A nanobody against a DUF4176 protein from Bacilli

A methionine, the very first residue of the chain, marked one end of the site on the target, a DUF4176 domain-containing protein from Bacilli. The rest of the site ran from a short helix into a strand, mixing acidic side chains with aliphatic ones. The binder was a nanobody of 117 residues. All structures and outcomes here were computed rather than measured, each effect coming from a comparison of predicted interfaces.

Target sequence: MLLPVGSVVYLIDGNQKLVIVNRGAIVEQEGQEVYFDYLGGIFPEGLNLEQVYYFNQEDIDEVVFEGYHDEEEERVSRLIEKWKNTEGKNLPKGKTSVE

Starting nanobody: QVQLVESGGGLVQSGDSLRLSCTASGRSIYFYRLGWYRQAPGKRRELVADINFNGRTKYADSVKGRFTISRDNTKDTVYLQMNSLKPEDTAVYYCNARRGSERDDYWGKGTQVTVSS

A model of the two together, with the target as the first chain:
């Protein structure tokens, strides 16, 4: 189950709060398309396109705040999970960099 | 509001096993860090084990290898399997659910575990 957009977290060994702004990101790493569970910005400043953070569920140490969720959010979350287990199954999971 | 209810405590002999359960109600604890703490008479409450929502665990040195924490998110339940119990494990065991906010720090009422020689 994915955290909603607007959730605030700390990463393992991180001292900076991040706010989740997108989920199910596909990006290029070392010439290969990879999947990340989350794209985040720095809390409280928000998204800076020069400083975006890609990470996965296993990279999260603490959930500070769970974002707003309703039936629409839950539907989207289920669609992402379905995609991960079907069409996205062969897409490698990205590795969170230290930068 | 989250309410936590522990069960599974009791009186046992040294070397026995017990399994503690703690079930949450009120709201889902899926994204919470869940833990077991214990307090013996005259001592401070101490962490026994915790488990993050992503499955990462931490144990007190005194229980490593003997105790196992686990969670079942479909039942909003956290467990503590306690093997090879010792008289030193005698305490009231408390369930905890927490999230980074100080307002999301919930405690059960505790369950007594007594280990006789």
């Amino acid at each position: 189950m994915l955290l909603p957009v607007g959730s605030v977290v700390y990463l393992i060994d991180g001292n900076q709060k991040l706010v989740i702004v997108n989920r199910g990101a596909i990006v290029e790493q070392e010439g290969q398309e990879v999947y990340f569970d989350y794209l985040g910005g720095i809390f409280p400043e928000g998204l800076n396109l020069e400083q975006v953070y890609y990470f996965n569920q296993e990279d999260i140490d603490e959930v500070v705040f769970e974002g707003y969720h309703d039936e629409e959010e839950e539907r989207v979350s289920r669609l992402i999970e379905k995609w991960k287990n079907t069409e996205g199954k062969n897409l490698p999971k990205g590795k969170t960099s230290v930068e | 509001q989250v309410q936590l209810v522990e069960s599974g405590g009791g009186l046992v002999q040294s070397g026995d096993s017990l399994r503690l359960s703690c079930t949450a109600s009120g709201r889902s604890i899926y994204f919470y860090r869940l833990g077991w703490y214990r307090q013996a008479p005259g001592k401070r409450r101490e962490l026994v084990a915790d488990i993050n929502f992503n499955g990462r665990t931490k144990y007190a040195d005194s229980v490593k290898g003997r105790f196992t924490i686990s969670r079942d998110n479909t039942k909003d339940t956290v467990y503590l399997q306690m093997n090879s119990l010792k008289p030193e494990d005698t305490a009231v065991y408390y369930c905890n659910a927490r999230r980074g906010s100080e307002r999301d720090d919930y405690w059960g009422k505790g369950t007594q575990v007594t280990v006789s020689s």

Numbering runs sequentially along each chain and follows no antibody scheme. Every swap was made in the nanobody, and each variant was compared with the parent, the best design up to that point.

1. The first variant, Tyr30Asp + Phe31Met, replaced two rings in CDR1. Tyr30 had rested on the target's Met1, and Phe31 on its Met1, Leu3, Val63 and Glu66. The variant scored below the parent and could not be placed on the target with confidence. A flexible methionine may have covered this largely nonpolar patch less well than a ring, although the aspartate could also have contributed.

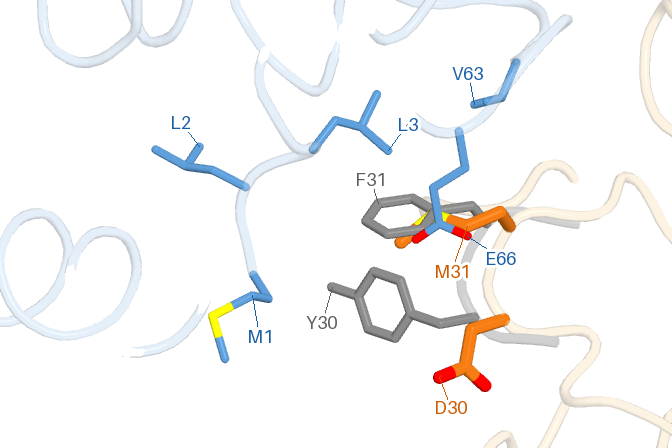
Phe31Met and Tyr30Asp beside target Met1, Leu3, Val63 and Glu66, with old side chains gray, new ones orange and target residues blue. Throughout, dashed lines are the polar contacts of just the one model drawn; the text goes by what most predictions agree on, which may be fewer bonds.

2. Asn52Asp + Arg99Ile altered CDR2 and CDR3. Asn52 had hydrogen-bonded to the backbone of target Asp61, while Arg99 had lain against target Val63 and formed a salt bridge with Glu66. The modelled interaction got stronger, and this variant became the parent. Ile99 kept the Val63 contact, but Asp52 only grazed Asp61. The binder's Phe31 exchanged Val63 for Leu2, and its Arg33 lost a salt bridge to Asp61. An aliphatic partner for Val63 plausibly outweighed these polar losses, though neither swap was tested alone.

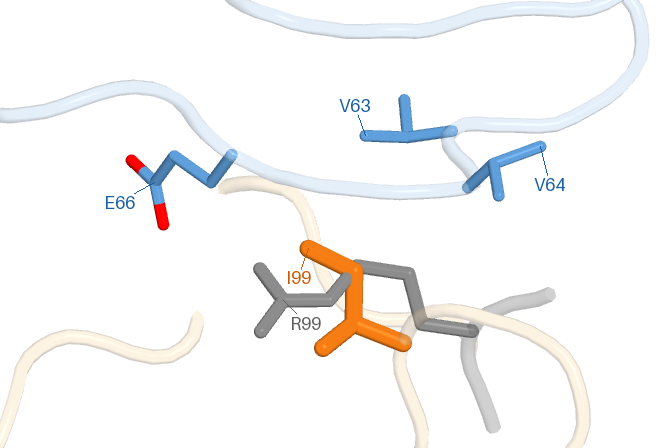
Arg99Ile with target Val63, Val64 and Glu66.

3. In Tyr30Ser + Arg33His, the tyrosine had covered target Met1 and the arginine had only brushed target Asp61. The result fell below the parent, with no dependable pose. Histidine is shorter than arginine and mostly uncharged, so it may have suited the acidic surface less well.

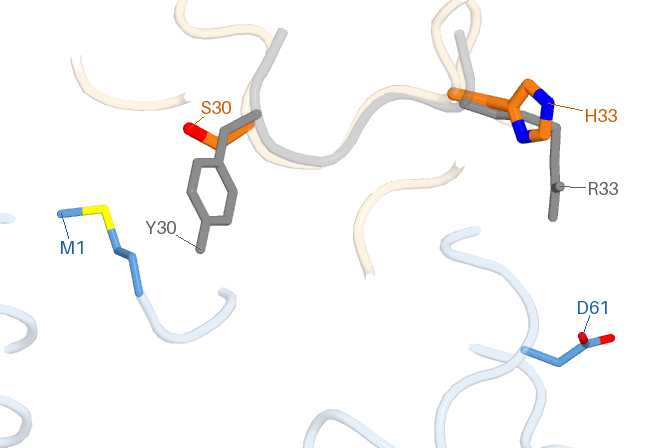
Tyr30Ser and Arg33His with target Met1 and Asp61.

4. Asn54Ser + Arg56Val shortened two CDR2 side chains that had hydrogen-bonded to the target backbone, Asn54 at Gln57 and Arg56 at Ile60. The modelled interaction became much weaker, and the binder's position was uncertain. Serine probably lacked the reach of the amide, and a valine side chain cannot donate a hydrogen bond.

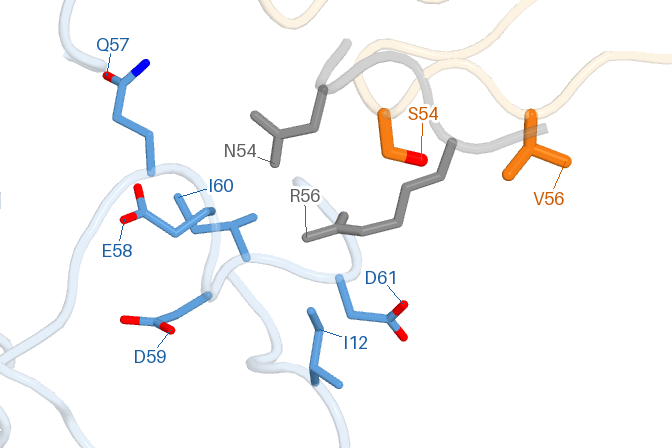
Arg56Val and Asn54Ser near target Ile12, Gln57 and Ile60.

5. Tyr30Arg + Phe53Pro + Ser101Asp changed all three loops. On the target, Tyr30 had touched Met1, Phe53 had sat against Ile60 and Val63, and Ser101 had skimmed Glu62. This combination scored far below the parent and gave no reliable complex. Proline was a likely culprit, since it both shrinks the hydrophobic side chain and constrains the CDR2 backbone.

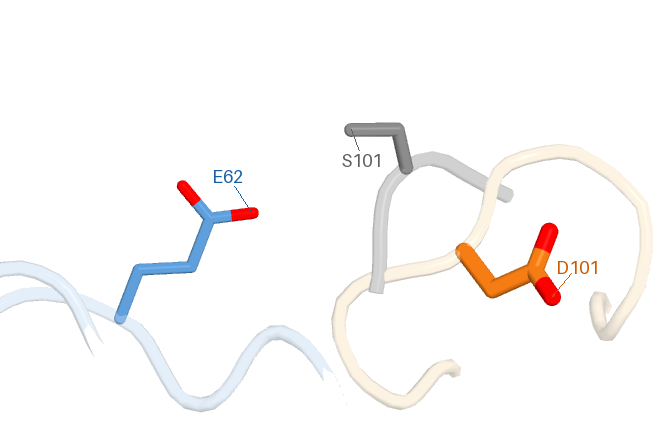
Ser101Asp near target Glu62, with the variant laid onto the parent's pose.

6. Next came Phe53Ser + Arg56Lys + Gly100Glu. Phe53 had covered target Ile60 and Val63, Arg56 had bonded to the Ile60 backbone, and Gly100 had paired main chain to main chain with Val63. The score dropped far below the parent's, leaving no trustworthy pose. Any of the three could have been responsible: serine offers little nonpolar surface, lysine has fewer hydrogen-bond donors than arginine, and glutamate brings bulk and negative charge to an acidic strand.

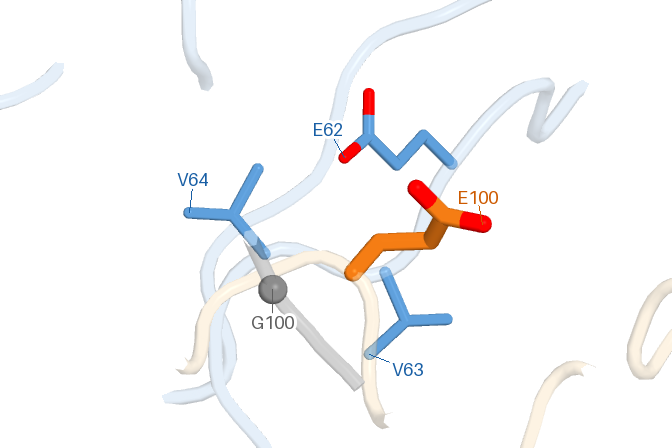
Gly100Glu beside target Glu62, Val63 and Val64, laid onto the parent's pose.

7. Arg27His + Phe31Leu + Asn54Ser included one residue, Arg27, with no steady partner. Phe31 had packed against target Met1, Leu2, Leu3 and Glu66, and Asn54 had bonded to the target's Gln57 backbone. The modelled interaction was much weaker and its geometry unresolved. The smaller side chains at 31 and 54 seemed the likelier causes, as each replaced an established contact.

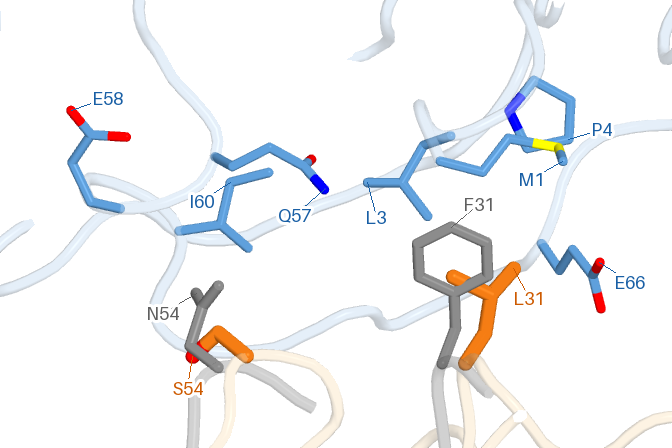
Phe31Leu and Asn54Ser with target Met1, Leu3, Gln57 and Glu66.

8. Tyr30Val + Phe31Met + Asn54Tyr replaced the two rings over the target's N-terminus and the amide bonded to its Gln57 backbone. It scored far below the parent, and no convincing placement emerged. Methionine at 31 had now featured in two setbacks. Position 54 had fared badly with both a smaller and a larger residue, hinting that asparagine's size mattered.

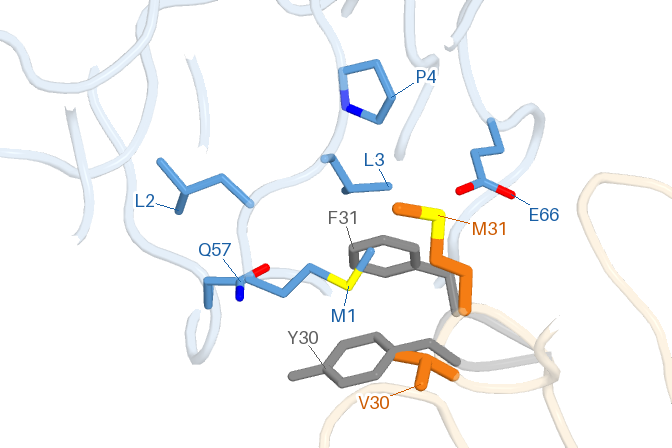
Phe31Met and Tyr30Val near target Met1, Leu2, Leu3 and Glu66, laid onto the parent's pose.

9. Phe53Leu + Ile99Leu exchanged hydrophobic residues that had met the target at Ile60 and Val63, and at Val63 alone, respectively. The variant scored above the parent and took its place. Leu53 kept both contacts, Leu99 reached target Phe65 as well as Val63, and the binder's Ser101 gained a main-chain hydrogen bond with Val64. Leucine branches farther from the backbone than isoleucine, which may have let CDR3 settle closer to the strand.

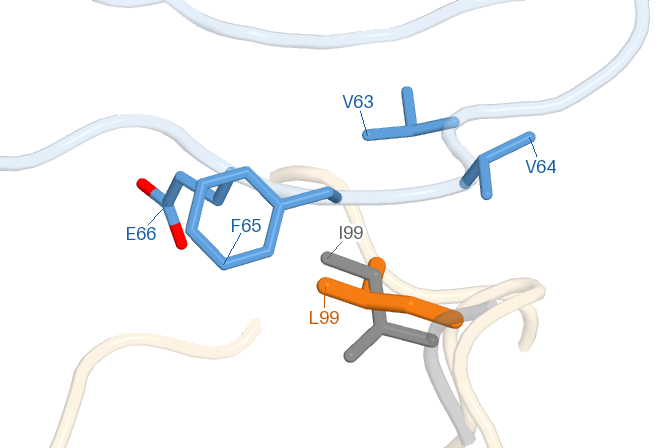
Ile99Leu with target Val63, Val64, Phe65 and Glu66.

10. In Phe31Trp + Tyr32Phe + Ser101Asp, the outgoing Phe31 had touched target Met1, Leu2, Leu3 and Glu66. Tyr32 had barely met Glu66, and Ser101 had paired with the Val64 backbone. The modelled interaction strengthened, and all three swaps were carried forward. Trp31 kept the old contacts, added target Gln57 and Val63, and hydrogen-bonded to Glu66. Asp101 retained the backbone bond and also packed against Val64, while Phe32 had no steady partner and Leu99 lost Phe65. The indole, a broad ring with its own donor, was the most plausible source of the gain.

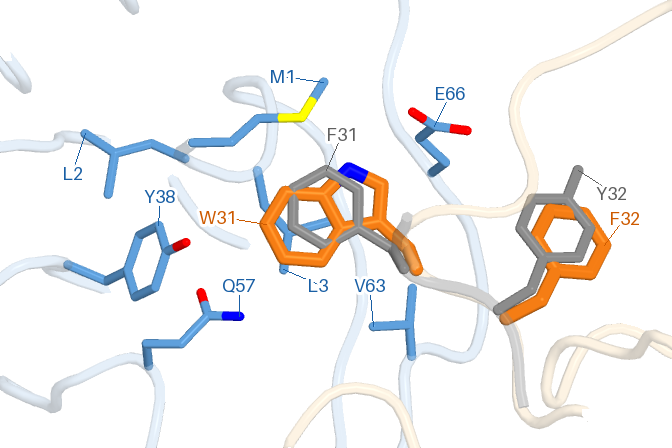
Phe31Trp and Tyr32Phe with target Met1, Leu2, Leu3, Gln57, Val63 and Glu66.

11. Arg56Phe + Asp101Trp introduced two aromatics. Arg56 had leaned on target Ile12 and bonded to the backbone of Glu58 and Ile60, and Asp101 had held target Val64. The variant landed far below the parent, without a credible pose. Phenylalanine could not replace the arginine's hydrogen bonds, and tryptophan may have crowded the backbone pairing.

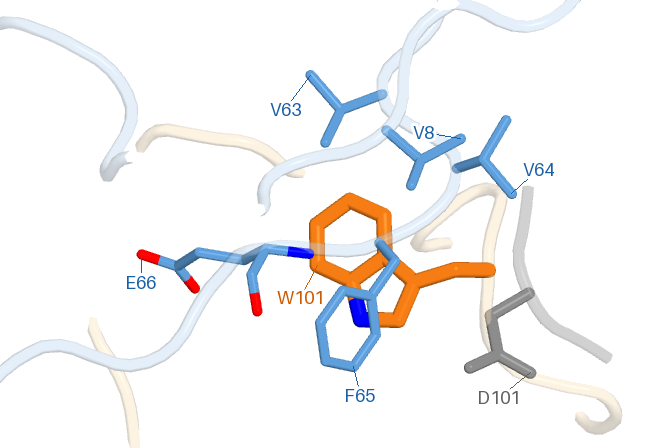
Asp101Trp beside target Val63, Val64 and Phe65, laid onto the parent's pose.

12. Trp31Leu + Arg33Lys removed the indole spanning the target's N-terminus, Gln57, Val63 and Glu66, along with an arginine in glancing contact with Asp61. The modelled interaction weakened sharply, and the pose became unreliable. Lysine preserved the charge, so suspicion fell mainly on leucine, which has neither the indole's breadth nor its donor.

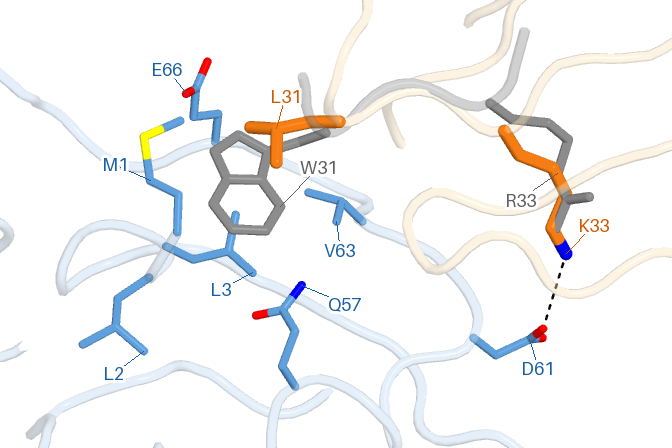
Trp31Leu and Arg33Lys with target Met1, Leu3, Asp61, Val63 and Glu66.

13. Tyr30Phe + Leu99Tyr + Asp101Thr altered the residues lying on target Met1, Val63 and Val64, in that order. It scored far below the parent and could not be positioned with confidence. A rigid ring at 99 or a branched threonine at 101 might have disturbed the fit of CDR3 along the strand.

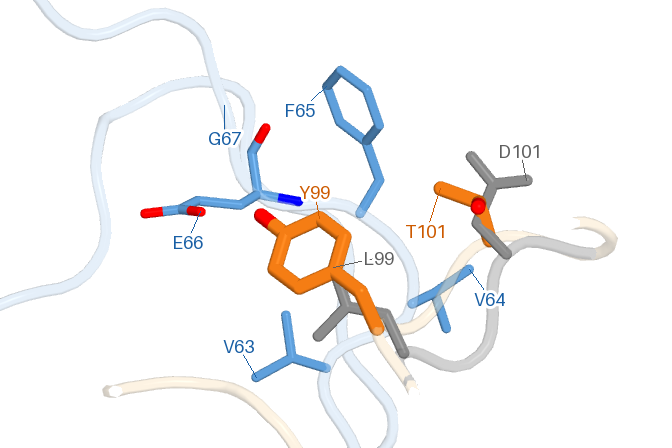
Leu99Tyr and Asp101Thr along target Val63 to Gly67, laid onto the parent's pose.

14. Arg27Lys + Tyr30Phe + Leu53Phe made three conservative swaps. In the current parent, Arg27 formed a salt bridge with target Glu66, Tyr30 lay on Met1, and Leu53 touched Ile60. The score was essentially unchanged, and the parent was kept. Lys27 had no steady contact, Phe30 stayed on Met1, and Phe53 reached both Ile60 and Val63, while the binder's Asn54 stopped packing against Gln57. Small gains and losses may have cancelled.

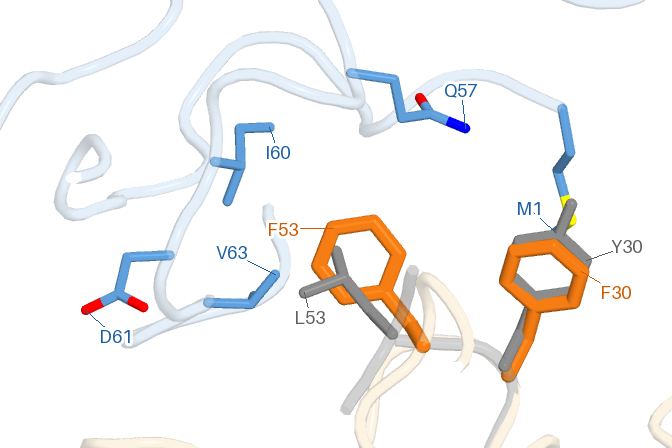
Leu53Phe and Tyr30Phe with target Met1, Ile60 and Val63.

15. Tyr30Phe + Leu99Phe put phenylalanine in place of the tyrosine on target Met1 and the leucine on target Val63. The modelled interaction got much weaker, with no well-defined complex. Because Phe30 had just been tolerated, the likelier cause was the ring at 99, where tyrosine had also accompanied a large drop.

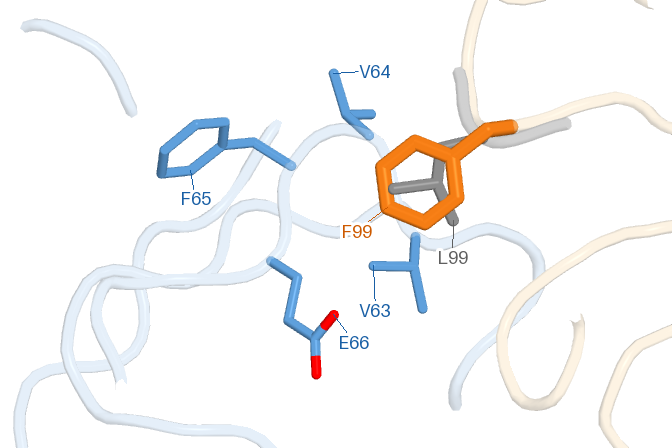
Leu99Phe with target Val63, Val64, Phe65 and Glu66.

16. Arg56Phe + Gly100Met replaced the arginine engaging target Ile12, Glu58 and Ile60, and the glycine paired with the Val63 backbone. The pair scored far below the parent and yielded no secure pose. Glycine may have been needed to bring the two main chains together, though the loss of Arg56 could equally have explained the result.

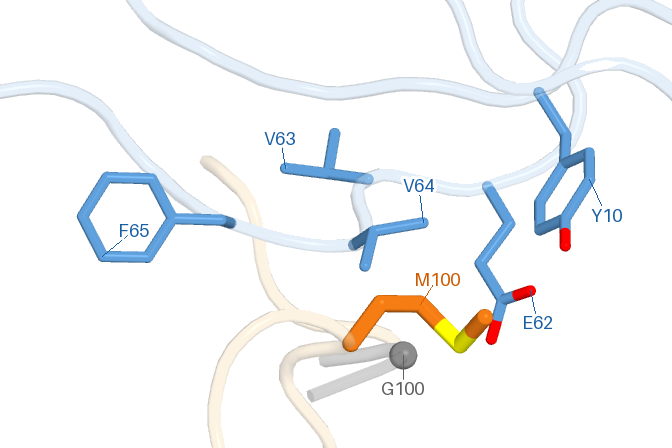
Gly100Met near target Tyr10, Glu62 and Val63, laid onto the parent's pose.

17. Asn54Gln + Arg56Ile returned to CDR2. Asn54 had packed against target Gln57 and bonded to the backbone there and at Ile60, while Arg56 had engaged Ile12, Glu58 and Ile60. A much weaker modelled interaction followed, again with the placement in doubt. Glutamine's extra carbon may have misplaced the amide, and isoleucine offered no side-chain donor.

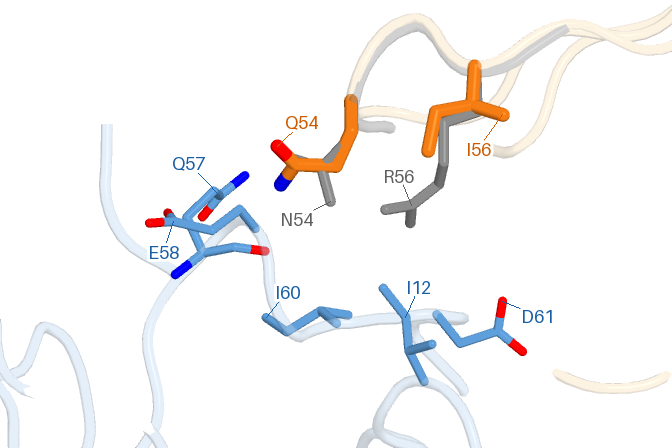
Asn54Gln and Arg56Ile near target Ile12, Gln57, Glu58 and Ile60, laid onto the parent's pose.

18. In Tyr30Arg + Asp52Asn + Asp105Asn, Tyr30 had touched target Met1, Asp52 had grazed target Asp61, and Asp105 had lacked a steady partner. The variant scored above the parent and replaced it. Asn52 regained its hydrogen bond to the Asp61 backbone, and the binder's Arg33 again formed a salt bridge with that residue. Arg30 and Asn105 made no steady contact, Asn54 lost its packing on Gln57, and Arg56 lost its backbone bonds. The restored amide may have helped, as may the more positive charge that all three swaps brought to a binder facing an acidic site.

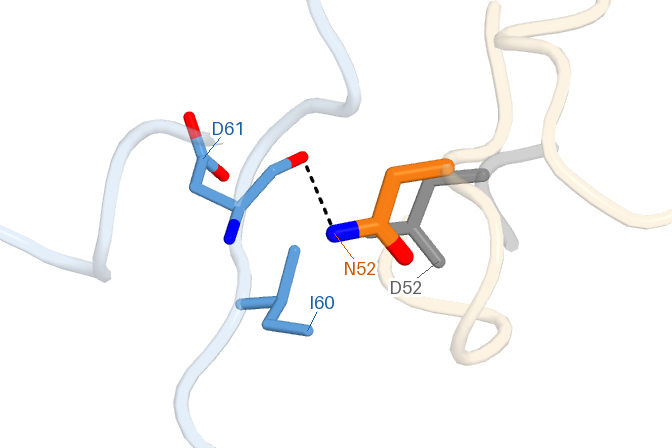
Asp52Asn with target Ile60 and Asp61.

Variant 18 was the best design overall. It scored far above the starting nanobody, although its predicted interface was only moderately confident. It carried Tyr30Arg + Phe31Trp + Tyr32Phe + Phe53Leu + Arg99Leu + Ser101Asp + Asp105Asn, with position 52 back at asparagine.

Final nanobody: QVQLVESGGGLVQSGDSLRLSCTASGRSIRWFRLGWYRQAPGKRRELVADINLNGRTKYADSVKGRFTISRDNTKDTVYLQMNSLKPEDTAVYYCNARLGDERDNYWGKGTQVTVSS

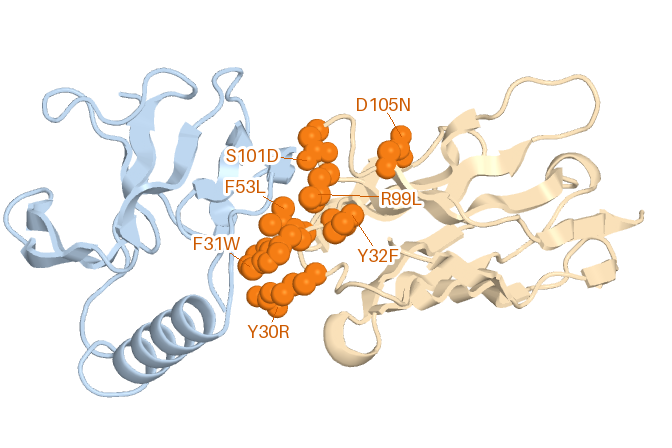
The whole final complex, with the target pale blue, the binder pale orange and the side chains that differ from the start as orange spheres.

On this target, the predictions favored a broad aromatic at binder position 31, with tryptophan covering the target's N-terminus and Val63 and bonding to Glu66. They favored leucine or phenylalanine at 53 against target Ile60, and an aliphatic residue at 99 against Val63, with leucine in the best design. Binder Gly100 and Asp101 paired with the backbone of target Val63 and Val64. The polar side of the interface rested on the binder's Asn52 and Asn54, which bonded to the target backbone, and its Arg27 and Arg33, which paired with Glu66 and Asp61. Binder Arg56, beside target Ile12, was never replaced without a large predicted loss, whereas position 30 did not need a ring.

The predictions disfavored leucine or methionine at 31, proline or serine at 53, departures from Asn54, aromatics at 99, large side chains at 100 and tryptophan at 101. Since every variant combined several swaps, these preferences remain inferences about single positions.